Substitutions in an antibody Fv modelled against dihydrofolate synthase / folylpolyglutamate synthase

The target is dihydrofolate synthase / folylpolyglutamate synthase from Bacilli, possibly a single domain of it: MDGAHNPHAIKALLATLQERFADYRKEILFTCIKTKALEDMLDLLGAMPDTELTLTHFDDSRATDENVLEEAAKSRNLSYQGWQDFLEQKLTDKKEEKQTVRIVTGSLYFLSQVRAYLMERKNENGYTKD

The starting Fv, with its heavy (H:) and light (L:) chains each numbered sequentially, is: VH: QVQLVQSGAEVKKPGSSVKVSCKASGGTFSRYSISWVRQAPGQGLEWMGGILPKYGVVNYAQKFQGRVTITADESTSTAYMELSSLRSEDTAVYYCARTSNGGYYYRVGFDVWGQGTLVTVSS VL: AIRMTQSPSSVSASVGDRVTITCRASQGQNNFVAWYQQKPGRAPKLLISTNNKRQSGVPSRFSGGGSGRGFTLTISSLQLEDFATYYCQQTQFLPVTFGQGTKVEIK

A model of the two together, with the target as the first chain:
């Protein structure tokens, strides 16, 4: 999970992904707070090799409006999906020869909610990965 | 409405380099990726790589990694592809291509193509 | 990279014939497949984007279809101007990749 929220932070994230996960299929789940840099960040994310980009929204007063993100996804032929549904899909819906890594990014406020959800899910299933 | 005009044909010796230009007109340059595709005589299409000019982000096909350099100049709306250490099997028509609509997303395919540049590599 | 395999490599056909070209991906696709027509000495021309979206000015006899790993281009009634080479392309993941081509020739 990464809180990249501007074009410079996205560039840094992509460089890290290329360095550490070059041989992986990458699945990026992205949303952000309201910003004029949305299009720039989406252009950069779209330039990543072996990557599928999915846009989402999150429930926060600072979040980019759902209709803005949904329209951005439509205009770019990207998936738009609820972030909880995305996380529940796991990697089993891909017929892949490569290993897959999922990257959740775009806002620290969004990552906060995702982290809480994942901890709740682990407790609900009755096991711990330690 | 967007047009791509490429530099003229070239004849090169083995071991040399070639640099092909691709000038865009009639539309926005900096936010649209420019891709390079080659076609050897009687052969199919082969994607070599592409650039997103606004950010200088470049992707290369693995086959050409280390031999190809793709650049862009926003002030002249021109992309360049340079191929080094030329061999006879590099004889091909080299195309630049992009989408006419949308940002960097190649997902709709390339609907704008340059006229092609024949590069002949012979001794 | 995702390999795209076209079949047949060539087909001989007459005006009015129905021609079907197939393209198989080495990995599953989310309908991001494009089809191109190329005539000798000319740049490729985009016919179909996103599996089945015909481009402006492309005759209705051209249609795309398929899903998963298998995709098709169909010419429902071949015309004289349709004798050309056709390429598929996967457009879902960088690096994008082309099929090897299918030549449609006069019988």
């Amino acid at each position: 999970m990464d809180g990249a929220h501007n074009p410079h932070a996205i560039k840094a994230l992509l460089a890290t992904l290329q360095e550490r996960f070059a041989d992986y299929r990458k699945e990026i789940l992205f949303t952000c707070i309201k910003t004029k840099a949305l299009e720039d960040m989406l252009d950069l994310l779209g330039a990543m090799p072996d990557t599928e980009l999915t846009l989402t929204h999150f429930d926060d007063s600072r979040a980019t409006d759902e209709n803005v993100l949904e329209e951005a996804a439509k205009s770019r032929n990207l998936s738009y999906q609820g972030w909880q549904d995305f996380l529940e899909q796991k990697l089993t819906d891909k017929k892949e020869e490569k290993q897959t890594v999922r990257i959740v990014t775009g806002s620290l406020y969004f990552l906060s909610q995702v982290r809480a959800y994942l901890m709740e899910r682990k407790n609900e299933n009755g096991y711990t990965k330690d | 409405q967007v047009q791509l005009v490429q530099s003229g044909a070239e004849v090169k010796k083995p071991g040399s380099s070639v640099k092909v230009s691709c000038k865009a007109s009639g539309g926005t340059f900096s936010r649209y990726s420019i891709s390079w595709v080659r076609q050897a005589p009687g052969q199919g299409l082969e994607w070599m790589g592409g650039i997103l000019p606004k950010y200088g982000v470049v992707n290369y096909a693995q086959k050409f990694q280390g031999r190809v350099t793709i650049t862009a100049d926003e002030s002249t709306s021109t992309a360049y592809m340079e191929l080094s250490s030329l061999r006879s099997e590099d004889t091909a028509v080299y195309y630049c291509a992009r989408t006419s609509n949308g940002g960097y997303y190649y997902r709709v395919g390339f609907d704008v193509w340059g006229q092609g540049t024949l590069v002949t590599v012979s001794s | 990279a995702i390999r795209m395999t076209q079949s047949p490599s060539s087909v001989s056909a007459s005006v009015g014939d129905r021609v079907t070209i197939t393209c198989r991906a080495s990995q599953g696709q989310n309908n991001f497949v494009a089809w191109y027509q190329q005539k000798p000495g000319r740049a490729p021309k985009l016919l179909i984007s996103t599996n089945n979206k015909r481009q402006s000015g492309v005759p209705s006899r051209f249609s795309g279809g398929g899903s998963g790993r298998g995709f098709t281009l169909t010419i429902s009634s071949l015309q004289l101007e349709d004798f050309a080479t056709y390429y598929c392309q996967q457009t879902q993941f960088l690096p994008v990749t082309f099929g090897q081509g299918t030549k449609v020739e006069i019988k």

All structures and binding changes described here are computed, not measured in the laboratory.

In this model, H:R31->L/L:Q92->L appears to leave binding about the same. In CDR-H1, the arginine forms a salt bridge with target D43 but lies near the like-charged R76, so losing it may remove both an attraction and a repulsion. Leucine makes no steady contact there, and L:92 only grazes the target with either side chain. The starting design remains the parent sequence.

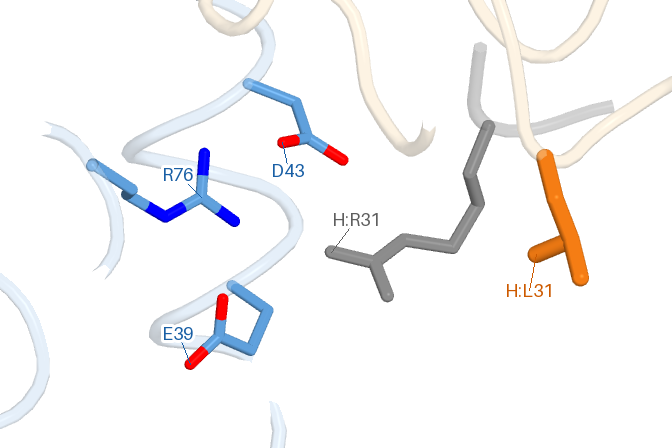
H:R31->L near target E39, D43 and R76, with the old side chain gray, the new one orange and target residues blue. In every panel, a dashed line is a polar contact in that particular model; some don't hold up in repeat predictions, and the text doesn't count them.

After H:Y104->Q/H:Y105->L, the binder is predicted to gain affinity. In CDR-H3, H:Y104 simply rests against target G46, whereas glutamine hydrogen-bonds to the S75 backbone and N77 and packs against S75 and R76. At H:105, leucine keeps the G46 contact and exchanges L78 for D43. The new hydrogen bonds are a plausible source of the gain, although the two substitutions arrive together. Both enter the parent sequence.

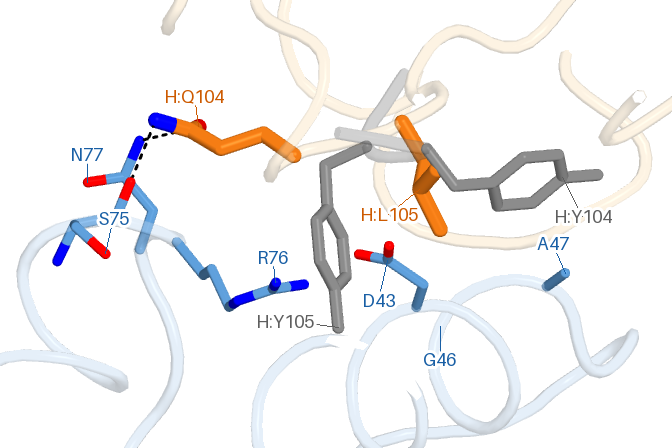
H:Y104->Q/H:Y105->L with target D43, G46, A47, S75, R76 and N77, the old binder laid onto the new pose.

Engineered into the parent sequence, H:N59->G/L:F93->W sharply loosens predicted binding, and no reliable pose emerges. In the parent, H:N59 of CDR-H2 hydrogen-bonds to the target A47 backbone and touches P49, while L:F93 of CDR-L3 lies against R25, D50 and T51. Glycine has no side chain to offer, and tryptophan may be too bulky. Either could be responsible, and neither is kept.

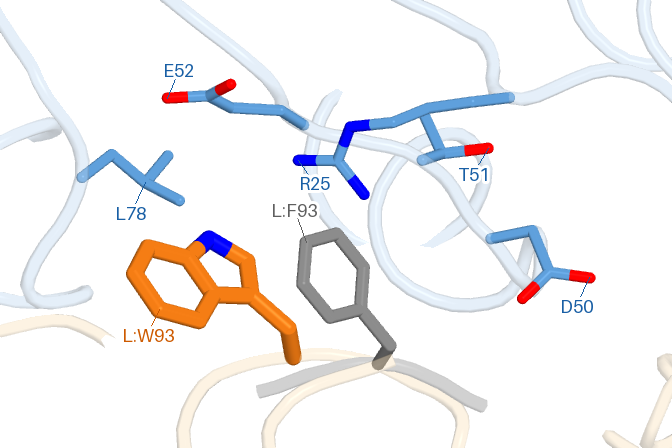
L:F93->W with target R25, D50, T51, E52 and L78.

Bearing H:N59->T/L:F93->E, the binder is expected to bind less strongly. Threonine preserves the contacts with target A47 and P49. Glutamate forms a salt bridge with R25, but also places a negative charge beside D50 and gives up the T51 contact, probably a poor exchange for an aromatic ring. Elsewhere, contacts form with G46 and N77, while hydrogen bonds from H:Y55 to D43 and L:Q27 to R25 disappear. The parent is retained.

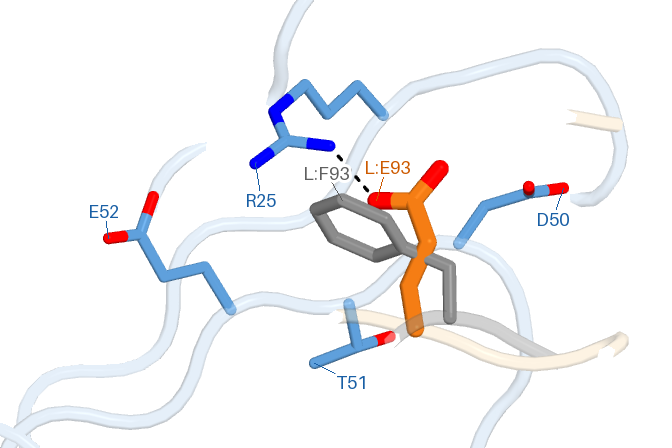
L:F93->E with target R25, D50, T51 and E52.

The model suggests that L:F93->L alone leaves the binder worse at binding. Leucine packs against target D50, T51 and E52 but no longer against R25, and L:Q27 loses its hydrogen bond to that arginine. Hydrophobicity alone thus seems insufficient, perhaps because a flat ring suits the arginine better. Phenylalanine stays.

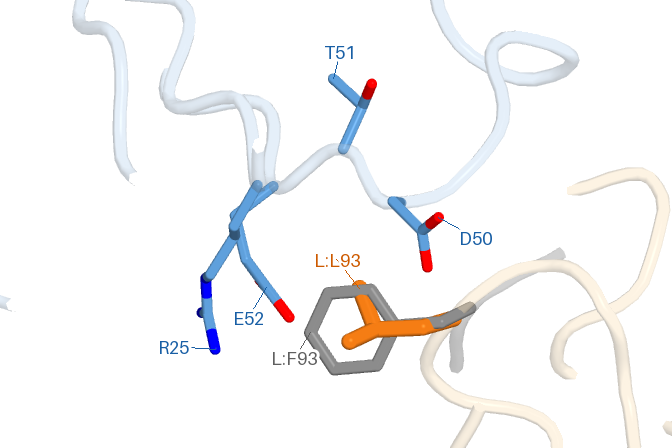
L:F93->L with target R25, D50, T51 and E52.

After H:Y55->P/L:F32->L, the binder shows a large predicted loss of affinity and cannot be placed with confidence. H:Y55 of CDR-H2 hydrogen-bonds to target D40 and D43, packs against both and L44, and makes a backbone hydrogen bond with K11. Proline lacks the aromatic ring and hydroxyl, and constrains the loop. L:F32 of CDR-L1 touches only N77, so the heavy-chain change is the likelier cause. The pair is discarded.

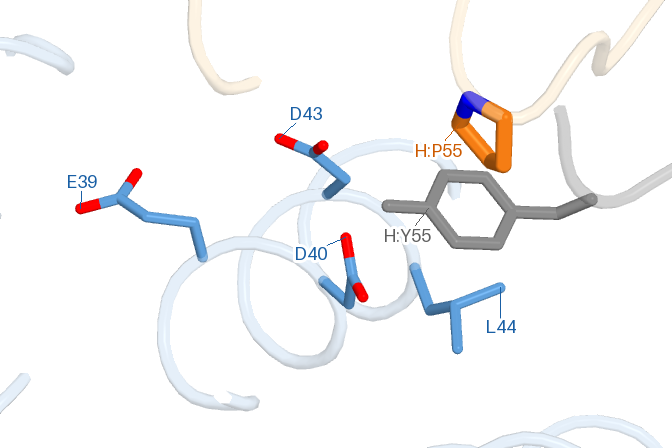
H:Y55->P with target E39, D40, D43 and L44.

Introduced on its own, H:Y55->V greatly weakens modelled binding, again without a dependable pose. Valine is hydrophobic but short, and its side chain cannot hydrogen-bond to target D40 or D43. The result suggests that a small nonpolar group cannot do the tyrosine's work, and the parent is unchanged.

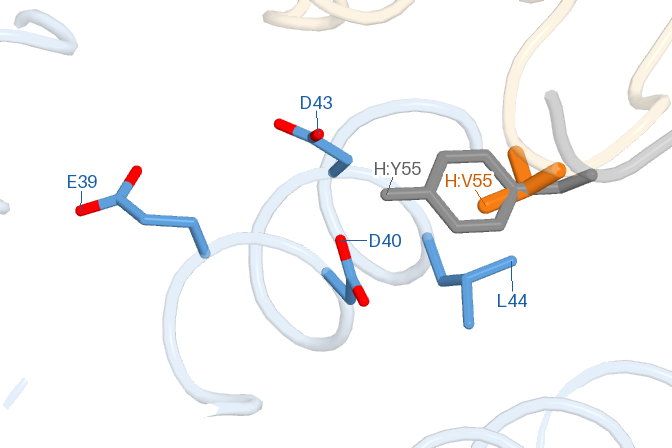
H:Y55->V with target E39, D40, D43 and L44.

With H:Y55->R, the binder is predicted to bind far less strongly, and its position is uncertain. Arginine could in principle pair with target D40 and D43, but charge complementarity appears not to be enough. Tyrosine probably succeeds by holding a hydrogen-bond donor on a rigid ring that also covers L44. It remains in place.

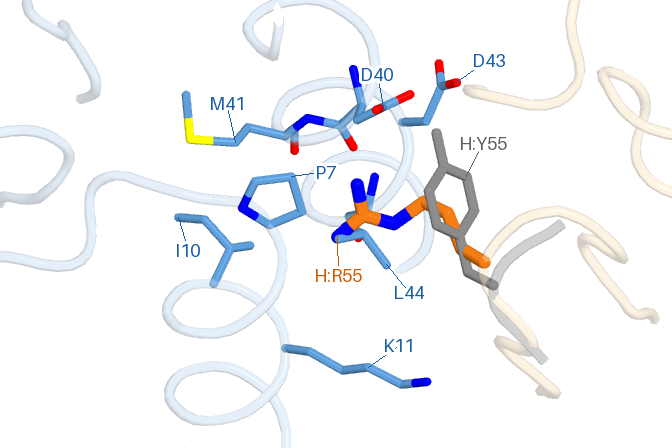
H:Y55->R with target P7, I10, K11, D40, M41, D43 and L44, the variant laid onto the earlier design's pose.

In this model, H:R31->Q appears to make binding neither better nor worse. In the current parent, the arginine forms salt bridges with both target E39 and D43, still close to R76, whereas glutamine makes no lasting contact. As with leucine earlier, these salt bridges seem to contribute little overall. The variant is not adopted.

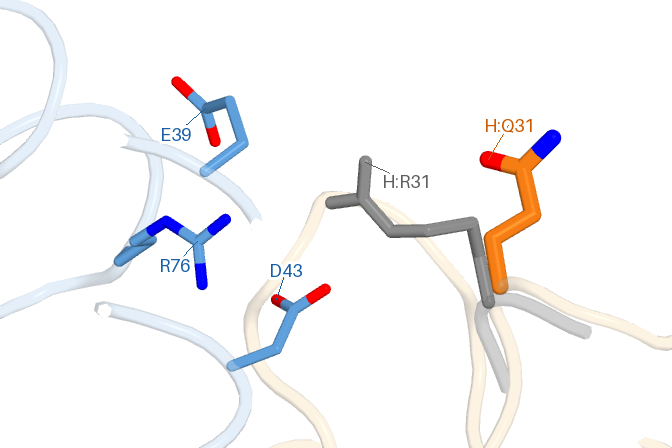
H:R31->Q with target E39, D43 and R76.

After L:F32->M/L:L94->I, the binder is expected to gain affinity over the parent sequence. Methionine packs against target N77 as phenylalanine does. In CDR-L3, isoleucine keeps the contacts with A47 and P49 and the backbone-to-backbone hydrogen bond with D50. Elsewhere, H:R107 gains packing against L78, and L:Q27 loses its hydrogen bond to R25. These contacts do not clearly explain the gain or assign it to either substitution. Both are carried forward.

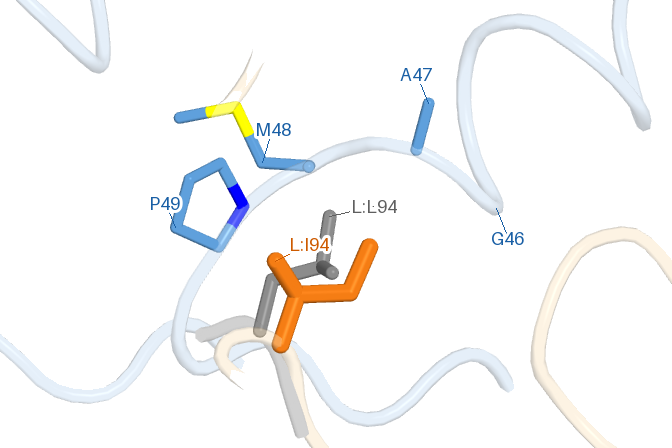
L:L94->I with target G46, A47, M48 and P49.

Engineered into this new parent, H:R107->W/L:M32->L markedly loosens predicted binding. H:R107 of CDR-H3 hydrogen-bonds to the backbone of target R76 and N77 and packs against L78, while tryptophan merely leans on R76. H:Q104 also loses its bond to S75, and H:L52 and H:L105 lose packing, although H:R31 gains a salt bridge with D40. Because leucine at L:32 still contacts N77, losing the arginine is the more probable cause. Neither substitution is kept.

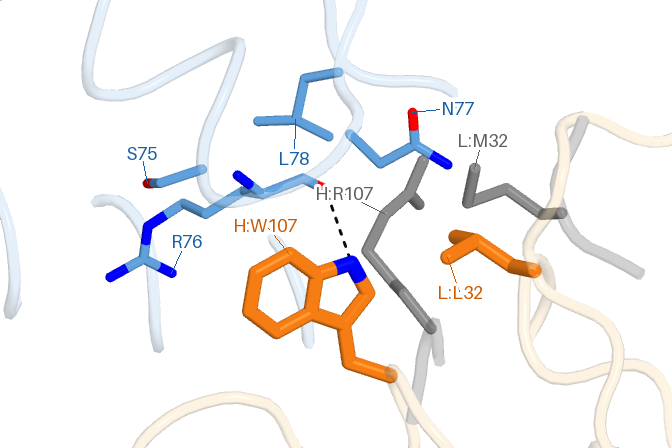
H:R107->W/L:M32->L with target S75, R76, N77 and L78.

Bearing H:Q104->Y, which restores the starting residue, the binder is predicted to bind less strongly. Tyrosine only brushes target G46, forfeiting the hydrogen bonds to S75 and N77 and the packing against R76. This isolates position H:104 and supports a role for its amide in the earlier gain. The parent keeps glutamine.

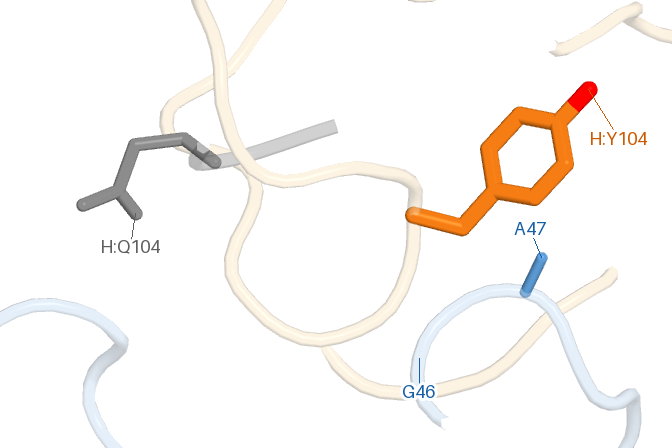
H:Q104->Y with target G46 and A47, the old binder laid onto the new pose.

In the model, H:Y55->P by itself leaves the binder much worse at binding, with no trustworthy pose. Removing the tyrosine that engages target D40, D43 and L44 is therefore enough for a large predicted loss, without an accompanying change at L:32. The substitution is rejected.

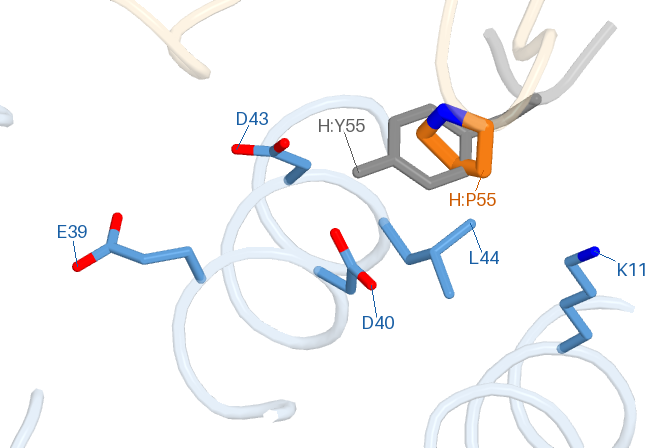
H:Y55->P with target K11, E39, D40, D43 and L44.

After H:Q104->N, the binder shows a predicted gain in affinity. Asparagine keeps the hydrogen bonds to the target S75 backbone and N77 and the packing against R76. Meanwhile H:R107 loses its bond to the N77 backbone and comes near the like charge of R76, so the contacts alone do not account for the gain. The shorter amide may make the same bonds at a smaller cost in flexibility. It is retained.

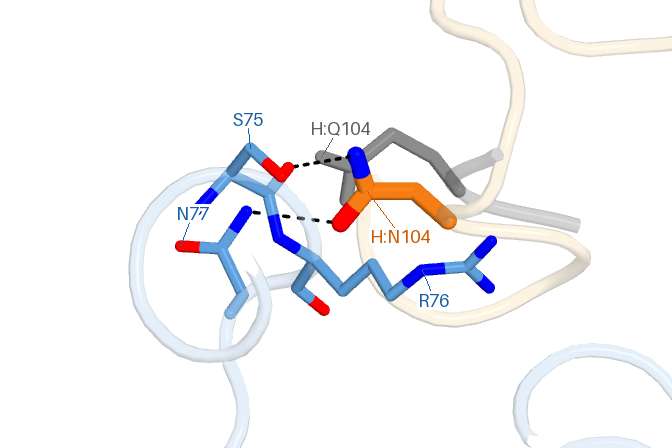
H:Q104->N with target S75, R76 and N77.

This variant is the best overall. It differs from the start by H:Y104->N/H:Y105->L/L:F32->M/L:L94->I, has a confidently modelled interface and is predicted to bind far better.

Its sequence is: VH: QVQLVQSGAEVKKPGSSVKVSCKASGGTFSRYSISWVRQAPGQGLEWMGGILPKYGVVNYAQKFQGRVTITADESTSTAYMELSSLRSEDTAVYYCARTSNGGNLYRVGFDVWGQGTLVTVSS VL: AIRMTQSPSSVSASVGDRVTITCRASQGQNNMVAWYQQKPGRAPKLLISTNNKRQSGVPSRFSGGGSGRGFTLTISSLQLEDFATYYCQQTQFIPVTFGQGTKVEIK

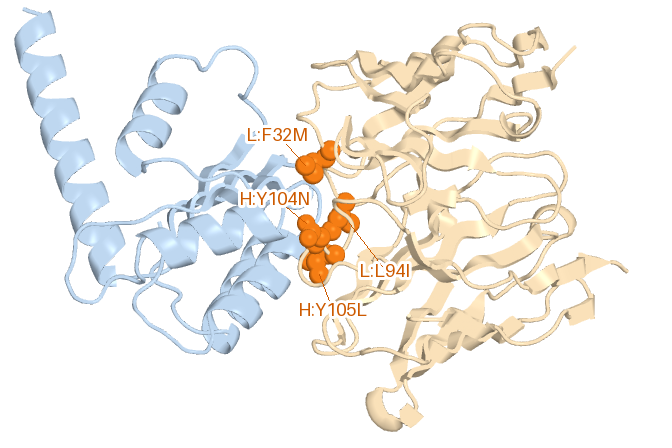
The whole final complex, with the target pale blue, the binder pale orange and side chains that differ from the start as orange spheres.

Against this target, the predictions favor tyrosine at H:55, combining packing and hydrogen bonding on the helix that bears D40, D43 and L44. Proline, valine and arginine all bring large predicted losses there. Around target S75 to N77, they favor hydrogen-bonding side chains over bulky aromatics: an amide at H:104, preferably asparagine, and probably arginine at H:107.

At L:93, phenylalanine against target R25, D50 and T51 is preferred to leucine, and apparently to glutamate and tryptophan, which appear only in paired substitutions. Leucine at H:105, methionine at L:32 and isoleucine at L:94 supply nonpolar packing in the best design, though none is tested alone. H:N59 reaches the A47 backbone, a bond that threonine can also make and a glycine cannot supply from a side chain. Salt bridges are a poor guide at the positions tested: those of H:R31 appear dispensable, and the predictions give no reason to trade an aromatic ring at H:55 or L:93 for a charge.